The starting design is an 82-residue helical minibinder set against an archaeal arrestin-like N-terminal domain-containing protein. Every structure and outcome here reflects a model's prediction of the interface, and none comes from an experiment.

Target sequence: MTVDIKAPEKIKRGMVLEGTVIIALEKDVNFSDVIISFDNTITYPNPCTKNFSGWNLVSASQQNLDKGAKLRNAMIPFKFSIPEEAPPSYKGENIESIWQVNVKIDIPWAFDIHAEKYVEVER

Starting binder: DIEEYVSTTIGVLKDIVDMVSGPDATPNMRKLAKAAKDAIAGLEKGELTEEQVDRLRKLIPIYPFRRDPVRDLEIILAAQNQ

In silico complex, binder last:
Amino acid sequence: MTVDIKAPEKIKRGMVLEGTVIIALEKDVNFSDVIISFDNTITYPNPCTKNFSGWNLVSASQQNLDKGAKLRNAMIPFKFSIPEEAPPSYKGENIESIWQVNVKIDIPWAFDIHAEKYVEVER
Amino acid sequence: DIEEYVSTTIGVLKDIVDMVSGPDATPNMRKLAKAAKDAIAGLEKGELTEEQVDRLRKLIPIYPFRRDPVRDLEIILAAQNQ
Repeated sequence: MTVDIKAPEKIKRGMVLEGTVIIALEKDVNFSDVIISFDNTITYPNPCTKNFSGWNLVSASQQNLDKGAKLRNAMIPFKFSIPEEAPPSYKGENIESIWQVNVKIDIPWAFDIHAEKYVEVER
Repeated sequence: DIEEYVSTTIGVLKDIVDMVSGPDATPNMRKLAKAAKDAIAGLEKGELTEEQVDRLRKLIPIYPFRRDPVRDLEIILAAQNQ
């Protein structure tokens, strides 16, 4: 069973991130949704507690697969416009900014399938 | 511990300046960097001002931090005024 994400390793702000999710399951699976997103998480320290911060740039491509259909093998293209103002990928002593493509396959009455791939949004 | 807040906040603001000061920085990124540098100077002197915090409060929303460094600046400013 694999969910693979083909995407560039780097991209500039203001560009369009294009890629493909490749799904190869060992058996047919009923699904309710396949959600593809491109997400940023920014973290920085709090002296009293660890903090987590993030915002999501979601340009989910809900797929045209009929609900109630079986999912086994699929190639799902995606496109995400990167805002000009998007936080760049960054790793400093005190701040970390991480971008990743996330895939979630919602399966009724079962655990969801997840996959992710890091992408560097250039400064 | 107010000294730890000050030290950590300076570090965070320095990283913000570096993060948004890349070759393709937008006008808003440049404004944020300037406001952050001004707040760092205020923190280093123990003379942080409400105006310095206010500039950051207006610019930080371009990055929707769940808990942003402006809250730490507000704590520091309040401690200075005691």

The binder's first helix runs along two target patches, Tyr44 to Cys48 and Pro88 to Ile95. The loop after it reaches the target's Lys12, Arg13 and Glu85, while helix 4 rests against the target's Ile42, Tyr44 and Trp55.

The first candidate is Y5F/I60M. The binder's Tyr5 lies against the target's Pro47 and Cys48, while Ile60, in helix 3, makes no lasting contact. Assuming the binder acquires both substitutions, the complex is predicted to be more stable, and they are carried forward. Neither new side chain holds a contact in this model, and a few helix 1 contacts disappear, so the contacts do not explain the gain.

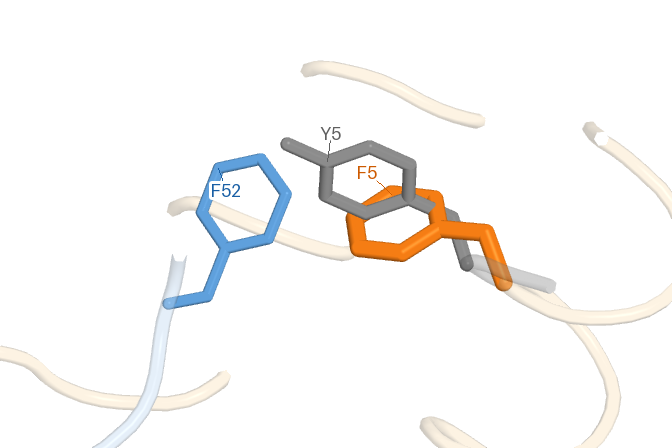
Y5F near target Phe52, with the old binder laid onto the new pose; in close-ups the old side chain is gray, the new one orange and target residues blue. These views use one predicted model apiece and draw its polar contacts as dashes; the text goes by what most predictions agree on, which may be fewer bonds.

Next comes T8I/V12I/D72F. In the best design so far, Thr8 touches the target's Thr49, Val12 grazes Tyr44 and Asn94, and Asp72 grazes Phe52. This variant probably binds better, by prediction, and all three substitutions are kept. Ile8 meets the target's Pro45 and Pro47, Ile12 meets Pro45 and Ile95, and Phe72 covers Tyr44, Asn46, Pro47 and Cys48. Larger nonpolar side chains plausibly bury more of this proline-rich surface, although no single substitution can take the credit.

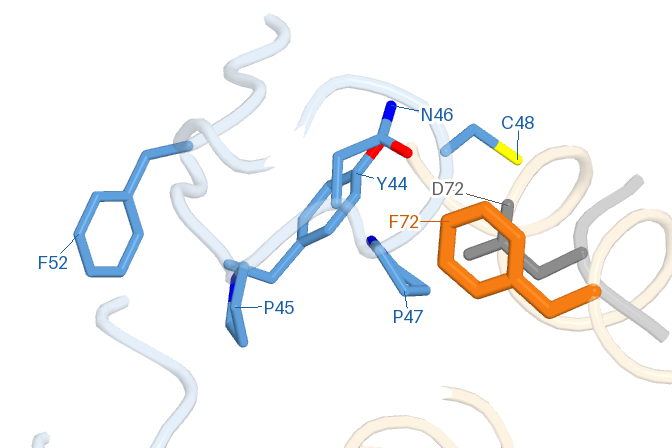
D72F with target residues Tyr44 through Cys48 and Phe52.

I16V/T26E/F72Y alters that new phenylalanine, along with Ile16, which contacts the target's Ile95, and Thr26, which hydrogen-bonds to its Glu85. Following these substitutions, the binder is predicted to bind far more weakly. Val16 scarcely reaches Ile95, and Glu26 trades the hydrogen bond for a position near the target's equally negative Glu84. Tyr72 bonds to the Pro45 backbone but loses Tyr44 and Cys48. Charge repulsion and poorer packing may both contribute.

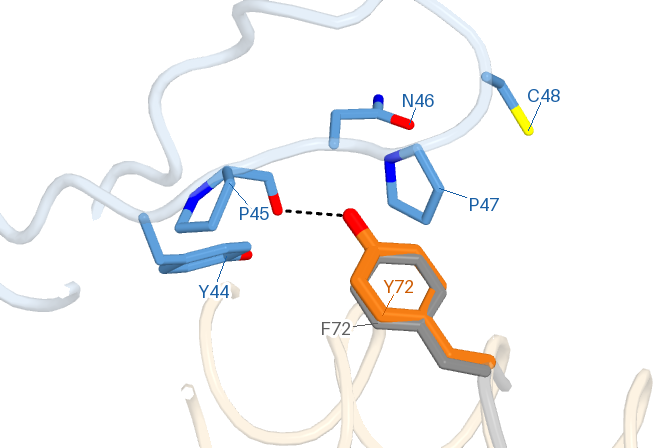
F72Y with target residues Tyr44 through Cys48.

In D24N/Y63P, the original Asp24 forms a salt bridge with the target's Lys12 and backbone hydrogen bonds with Arg13 and Arg123, while Tyr63 leans on its Pro87. The variant is modelled to bind about as tightly as the best design so far and is not adopted. Asn24 loses the salt bridge but keeps the backbone bonds and adds contact with Arg123, which may compensate. Pro63 only brushes Leu57 and Pro87.

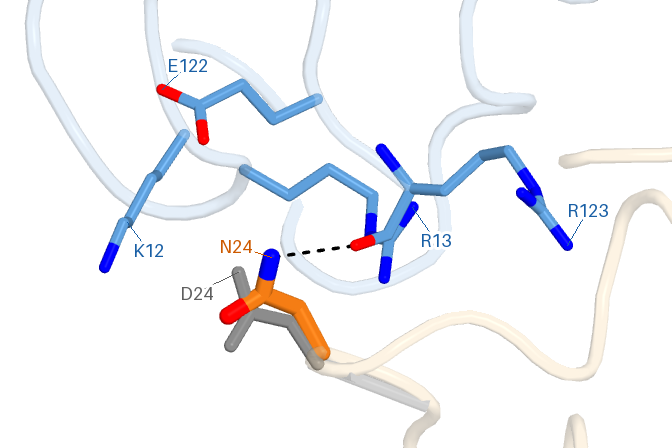
D24N with target Lys12, Arg13, Glu122 and Arg123.

I12F/A25Y/I62N replaces Ile12, seated on the target's Pro45 and Ile95, and two residues that just skim the target, Ala25 at Arg13 and Ile62 at Glu85. The prediction: a much worse binder. Phe12 keeps Ile95 but exchanges Pro45 for Tyr44, and the other two positions remain marginal. A rigid ring may fit here less well than a branched chain, though the small contact changes do not account for so large a loss.

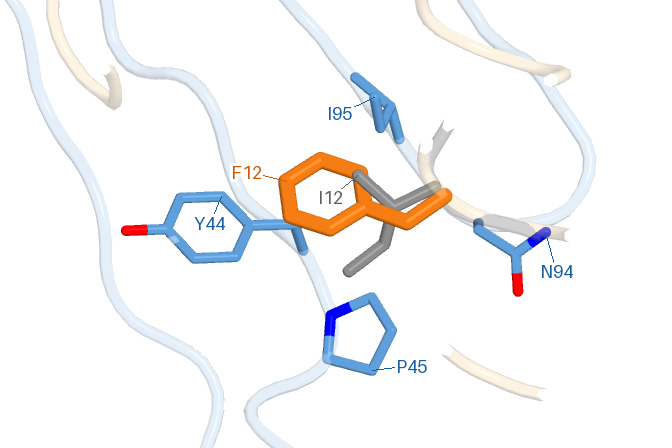
I12F with target Tyr44, Pro45, Asn94 and Ile95.

G11Y changes a helix 1 glycine whose backbone hydrogen-bonds to the target's Asn94. As long as G11Y is included, the binder is expected to underperform the best design so far. The tyrosine rests against Asn94, and the hydrogen bond is gone. Having no side chain probably lets glycine bring the helix close to this target loop.

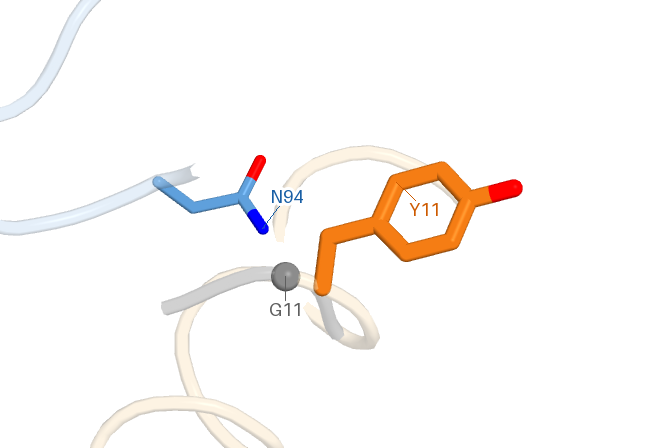
G11Y with target Asn94.

R67Q concerns a helix 4 arginine that, in the best design so far, has no consistent partner on the target. With this substitution, the complex is predicted to be as stable as before, and arginine stays. Gln67 finds no partner either, and the binder's Pro64 loses contact with the target's Trp55. The charge at position 67 seems to matter little.

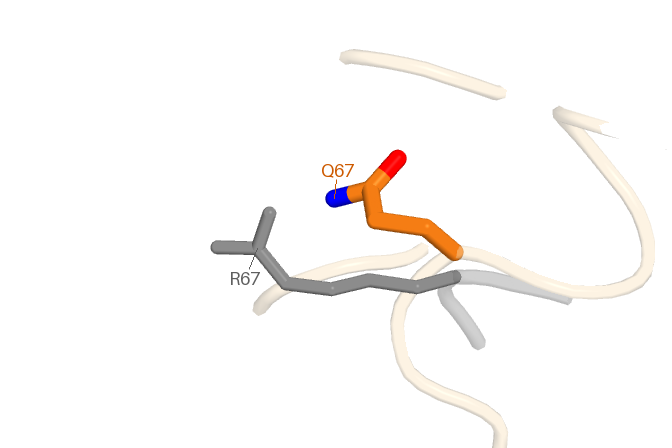
R67Q, with no target residue close enough to draw.

Now consider D15L/A25E/M29Q. The binder's Asp15 nestles among the target's Tyr90, Gly92, Asn94 and Ile95 and hydrogen-bonds to the backbone of Glu93, Asn94 and Ile95. Ala25 skims Arg13, and Met29 lies against Arg13 and Glu85. This variant is computed to bind much worse, and its pose shifts. Leu15 touches Pro88, Tyr90 and Ile95 but makes none of those hydrogen bonds, Glu25 has no partner, and Gln29 hardly reaches Glu85. A carboxylate can accept bonds from several backbone NH groups in a loop, which leucine cannot do, so the loss of Asp15 is a likely cause.

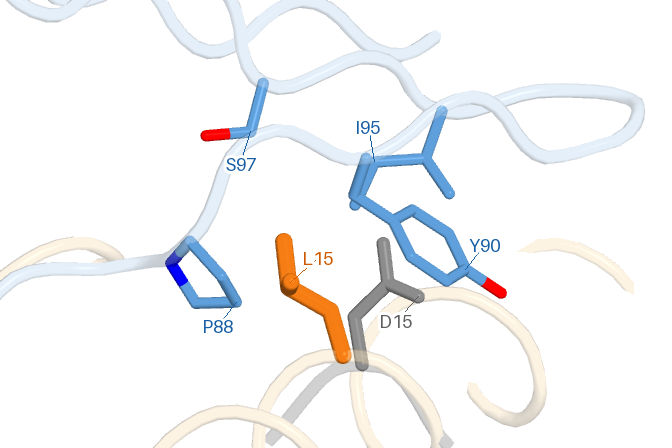
D15L with target Pro88, Tyr90, Ile95 and Ser97, the old binder laid onto the new pose.

F5L/I12E/D15Y changes three residues along helix 1: Phe5, which in the best design so far lies on the target's Pro47 and Cys48, Ile12 on Pro45 and Ile95, and Asp15 at the Glu93 to Ile95 loop. Following these substitutions, predicted binding is far weaker. The model cannot place the binder reliably, so new contacts are unknown. Putting a charge on a nonpolar patch and removing the loop's hydrogen-bond partner could each do harm.

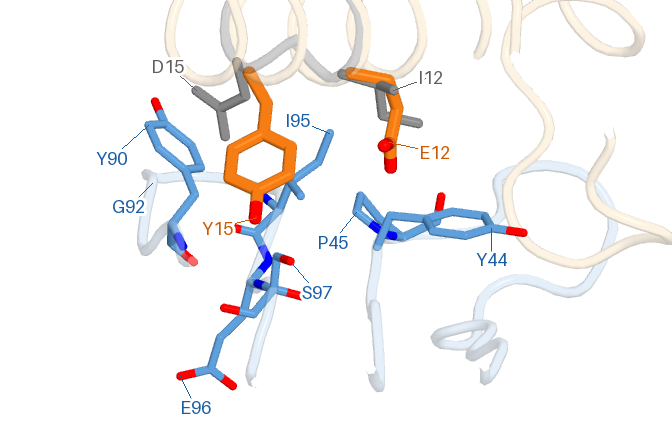
D15Y and I12E with target Tyr44, Pro45, Tyr90, Gly92 and Ile95 through Ser97, the variant laid onto the earlier design's pose.

E4N lies near the start of helix 1, where Glu4 has only slight contact with the target's Lys50. The variant is predicted to bind about as tightly as the best design so far and is set aside. Asn4 brushes Pro47 instead, which suggests that this peripheral position has little need of its charge.

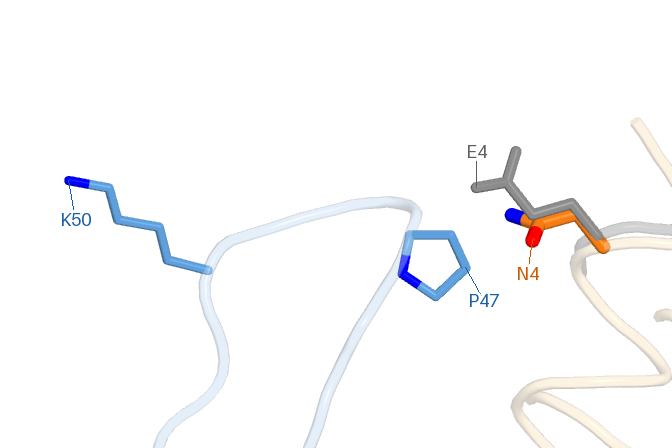
E4N with target Pro47 and Lys50.

D24N now appears alone, again replacing the aspartate that pairs with the target's Lys12 and bonds to Arg13 and Arg123. The computed outcome: essentially no change in binding, so Asp24 stays. As before, asparagine preserves the backbone bonds and adds a hydrogen bond to the Arg123 backbone. The salt bridge therefore looks replaceable.

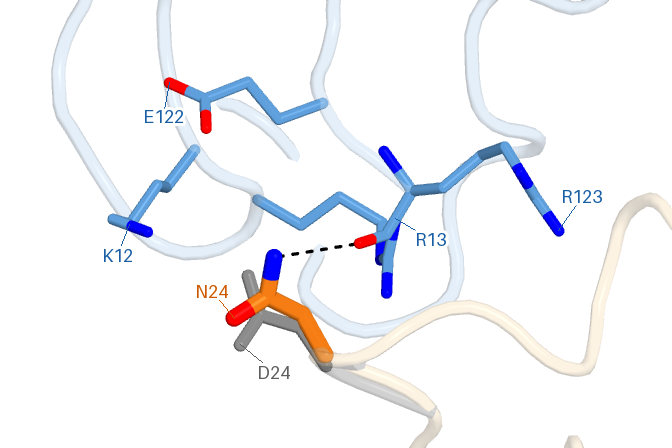
D24N alone, with target Lys12, Arg13, Glu122 and Arg123.

D15I/A25L replaces the loop-binding Asp15 and Ala25, which sits at the edge of the target's Arg13. With this pair included, the binder is expected to fall far short of the best design so far. No dependable pose emerges. Isoleucine is close to aspartate in size but its side chain cannot hydrogen-bond, again pointing to position 15, although Leu25 may share the blame.

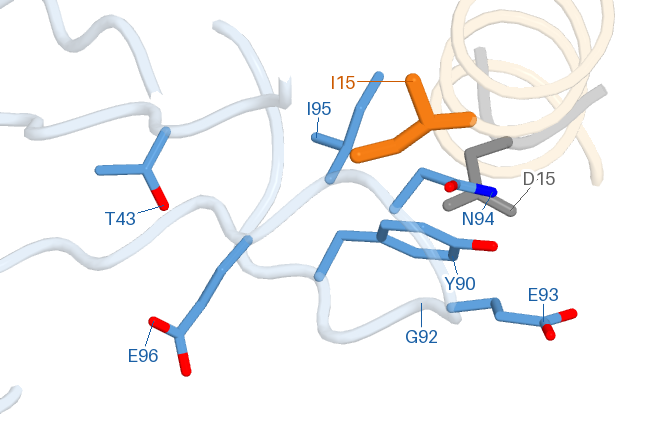
D15I with target Thr43, Tyr90 and Gly92 through Glu96, the variant laid onto the earlier design's pose.

I62L changes a helix 3 residue in light contact with the target's Glu85. Assuming the binder acquires it, the modelled complex is about as stable as before, and the substitution is not kept. Leu62 drops that contact while the binder's Asn28 picks one up with Glu85. Swapping isomers at the rim apparently costs little.

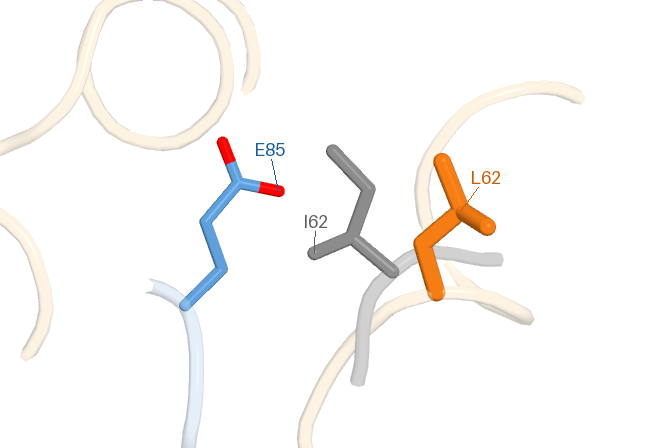
I62L with target Glu85.

R66T replaces a helix 4 arginine with no lasting hold on the target. The prediction is that this variant probably binds better, and it becomes the best design so far. Thr66 makes no contact either. Elsewhere, the binder's Ile12 gains the target's Tyr44 and Asn28 hydrogen-bonds to Glu85, while Pro64 loses Pro87. The effect seems indirect, perhaps a small adjustment in how the helices settle.

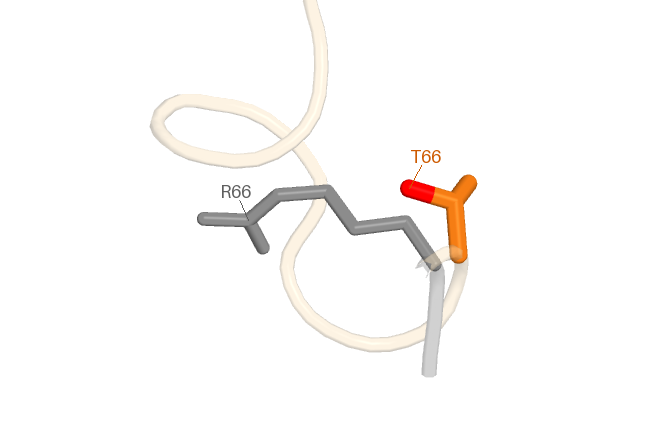
R66T, with no target residue close enough to draw.

In D18E/P23S/D24E, all three original residues contact the target's Arg123. Asp18 forms a salt bridge with it and also hydrogen-bonds to Tyr90, Pro23 rests against it, and Asp24 bonds to its backbone while pairing with Lys12. Following these substitutions, the binder is predicted to bind about as strongly as before, and they are left out. Both glutamates keep their salt bridges, which may explain the tolerance, though the hydrogen bond to Tyr90, the bond from position 24 to Arg123 and most of the packing at position 23 are lost.

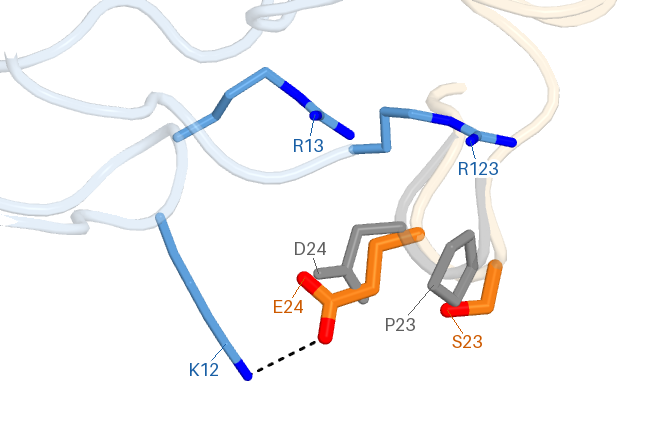
D24E and P23S with target Lys12, Arg13 and Arg123.

D15Y/G22E/M29L replaces Asp15 at the target loop, Gly22 at the fringe of Arg123, and Met29 against Arg13 and Glu85. This variant is modelled to bind far less tightly than the best design so far. Tyr15 hydrogen-bonds to Ser97 and the Pro88 backbone but abandons the bonds to the Glu93 to Ile95 backbone, and neighboring helix 1 contacts fall away. Glu22 finds no partner, and Leu29 retains only Glu85. The ring's new interactions probably cannot replace those of the compact aspartate.

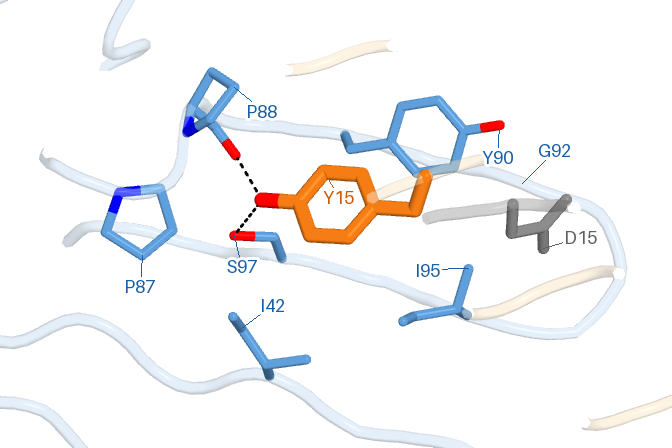
D15Y with target Ile42, Pro87, Pro88, Tyr90, Gly92, Ile95 and Ser97.

M29K/Y63L/F72V changes Met29, against the target's Arg13 and Glu85, Tyr63, now hydrogen-bonded to Glu85, and Phe72, spread over Asn46, Pro47 and Cys48. The predicted result: a far worse binder. Lys29 bonds to the Glu85 and Ala86 backbone but brings positive charge close to Arg13. Leu63 touches Pro87 instead of Glu85, and Val72 reaches only Pro47. Repulsion, a lost hydrogen bond and reduced coverage are all plausible causes.

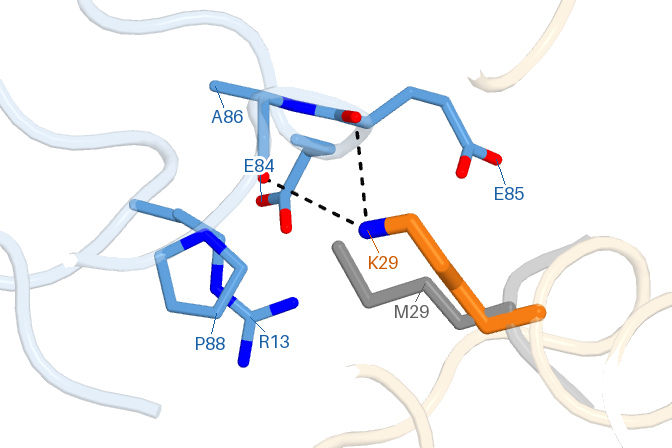
M29K with target Arg13, Glu84, Glu85, Ala86 and Pro88.

The best design overall carries Y5F/T8I/V12I/I60M/R66T/D72F. Its interface is modelled with confidence, and it is predicted to bind far better than the starting design.

Final binder: DIEEFVSITIGILKDIVDMVSGPDATPNMRKLAKAAKDAIAGLEKGELTEEQVDRLRKLMPIYPFTRDPVRFLEIILAAQNQ

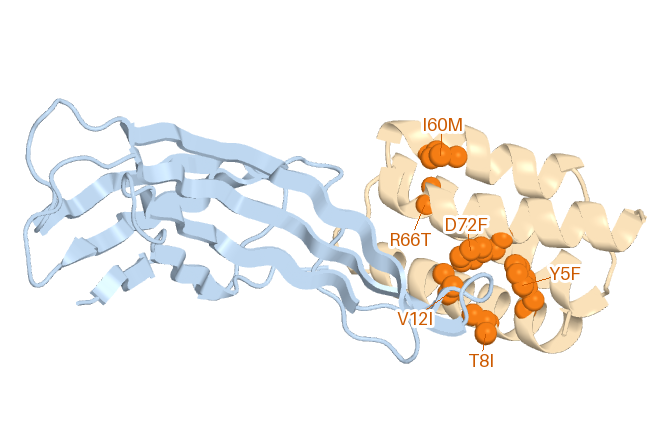
The whole final complex, with the target pale blue, the binder pale orange and side chains that differ from the start as orange spheres.

For this target, the predictions favor aspartate at binder position 15, bonded to the target's Glu93 to Ile95 backbone, with glycine at 11 allowing a close approach. Every candidate replacing Asp15 fares far worse, though each carries other substitutions. They also favor nonpolar coverage of the target's Tyr44 to Cys48 stretch and Ile95, supplied by phenylalanine at binder positions 5 and 72 and isoleucine at 8, 12 and 16. Near the target's Glu85, the favored design uses uncharged binder residues: Thr26, Asn28, Met29 and Tyr63.

Binder position 66 does better with threonine than arginine, while 4, 18, 23, 24, 62 and 67 tolerate modest changes. The predictions argue against bulk at 11 and, less cleanly because these changes come in groups, against a ring or charge at 12, smaller side chains at 16 and 72, an acid beside the target's Glu84 and a base beside its Arg13.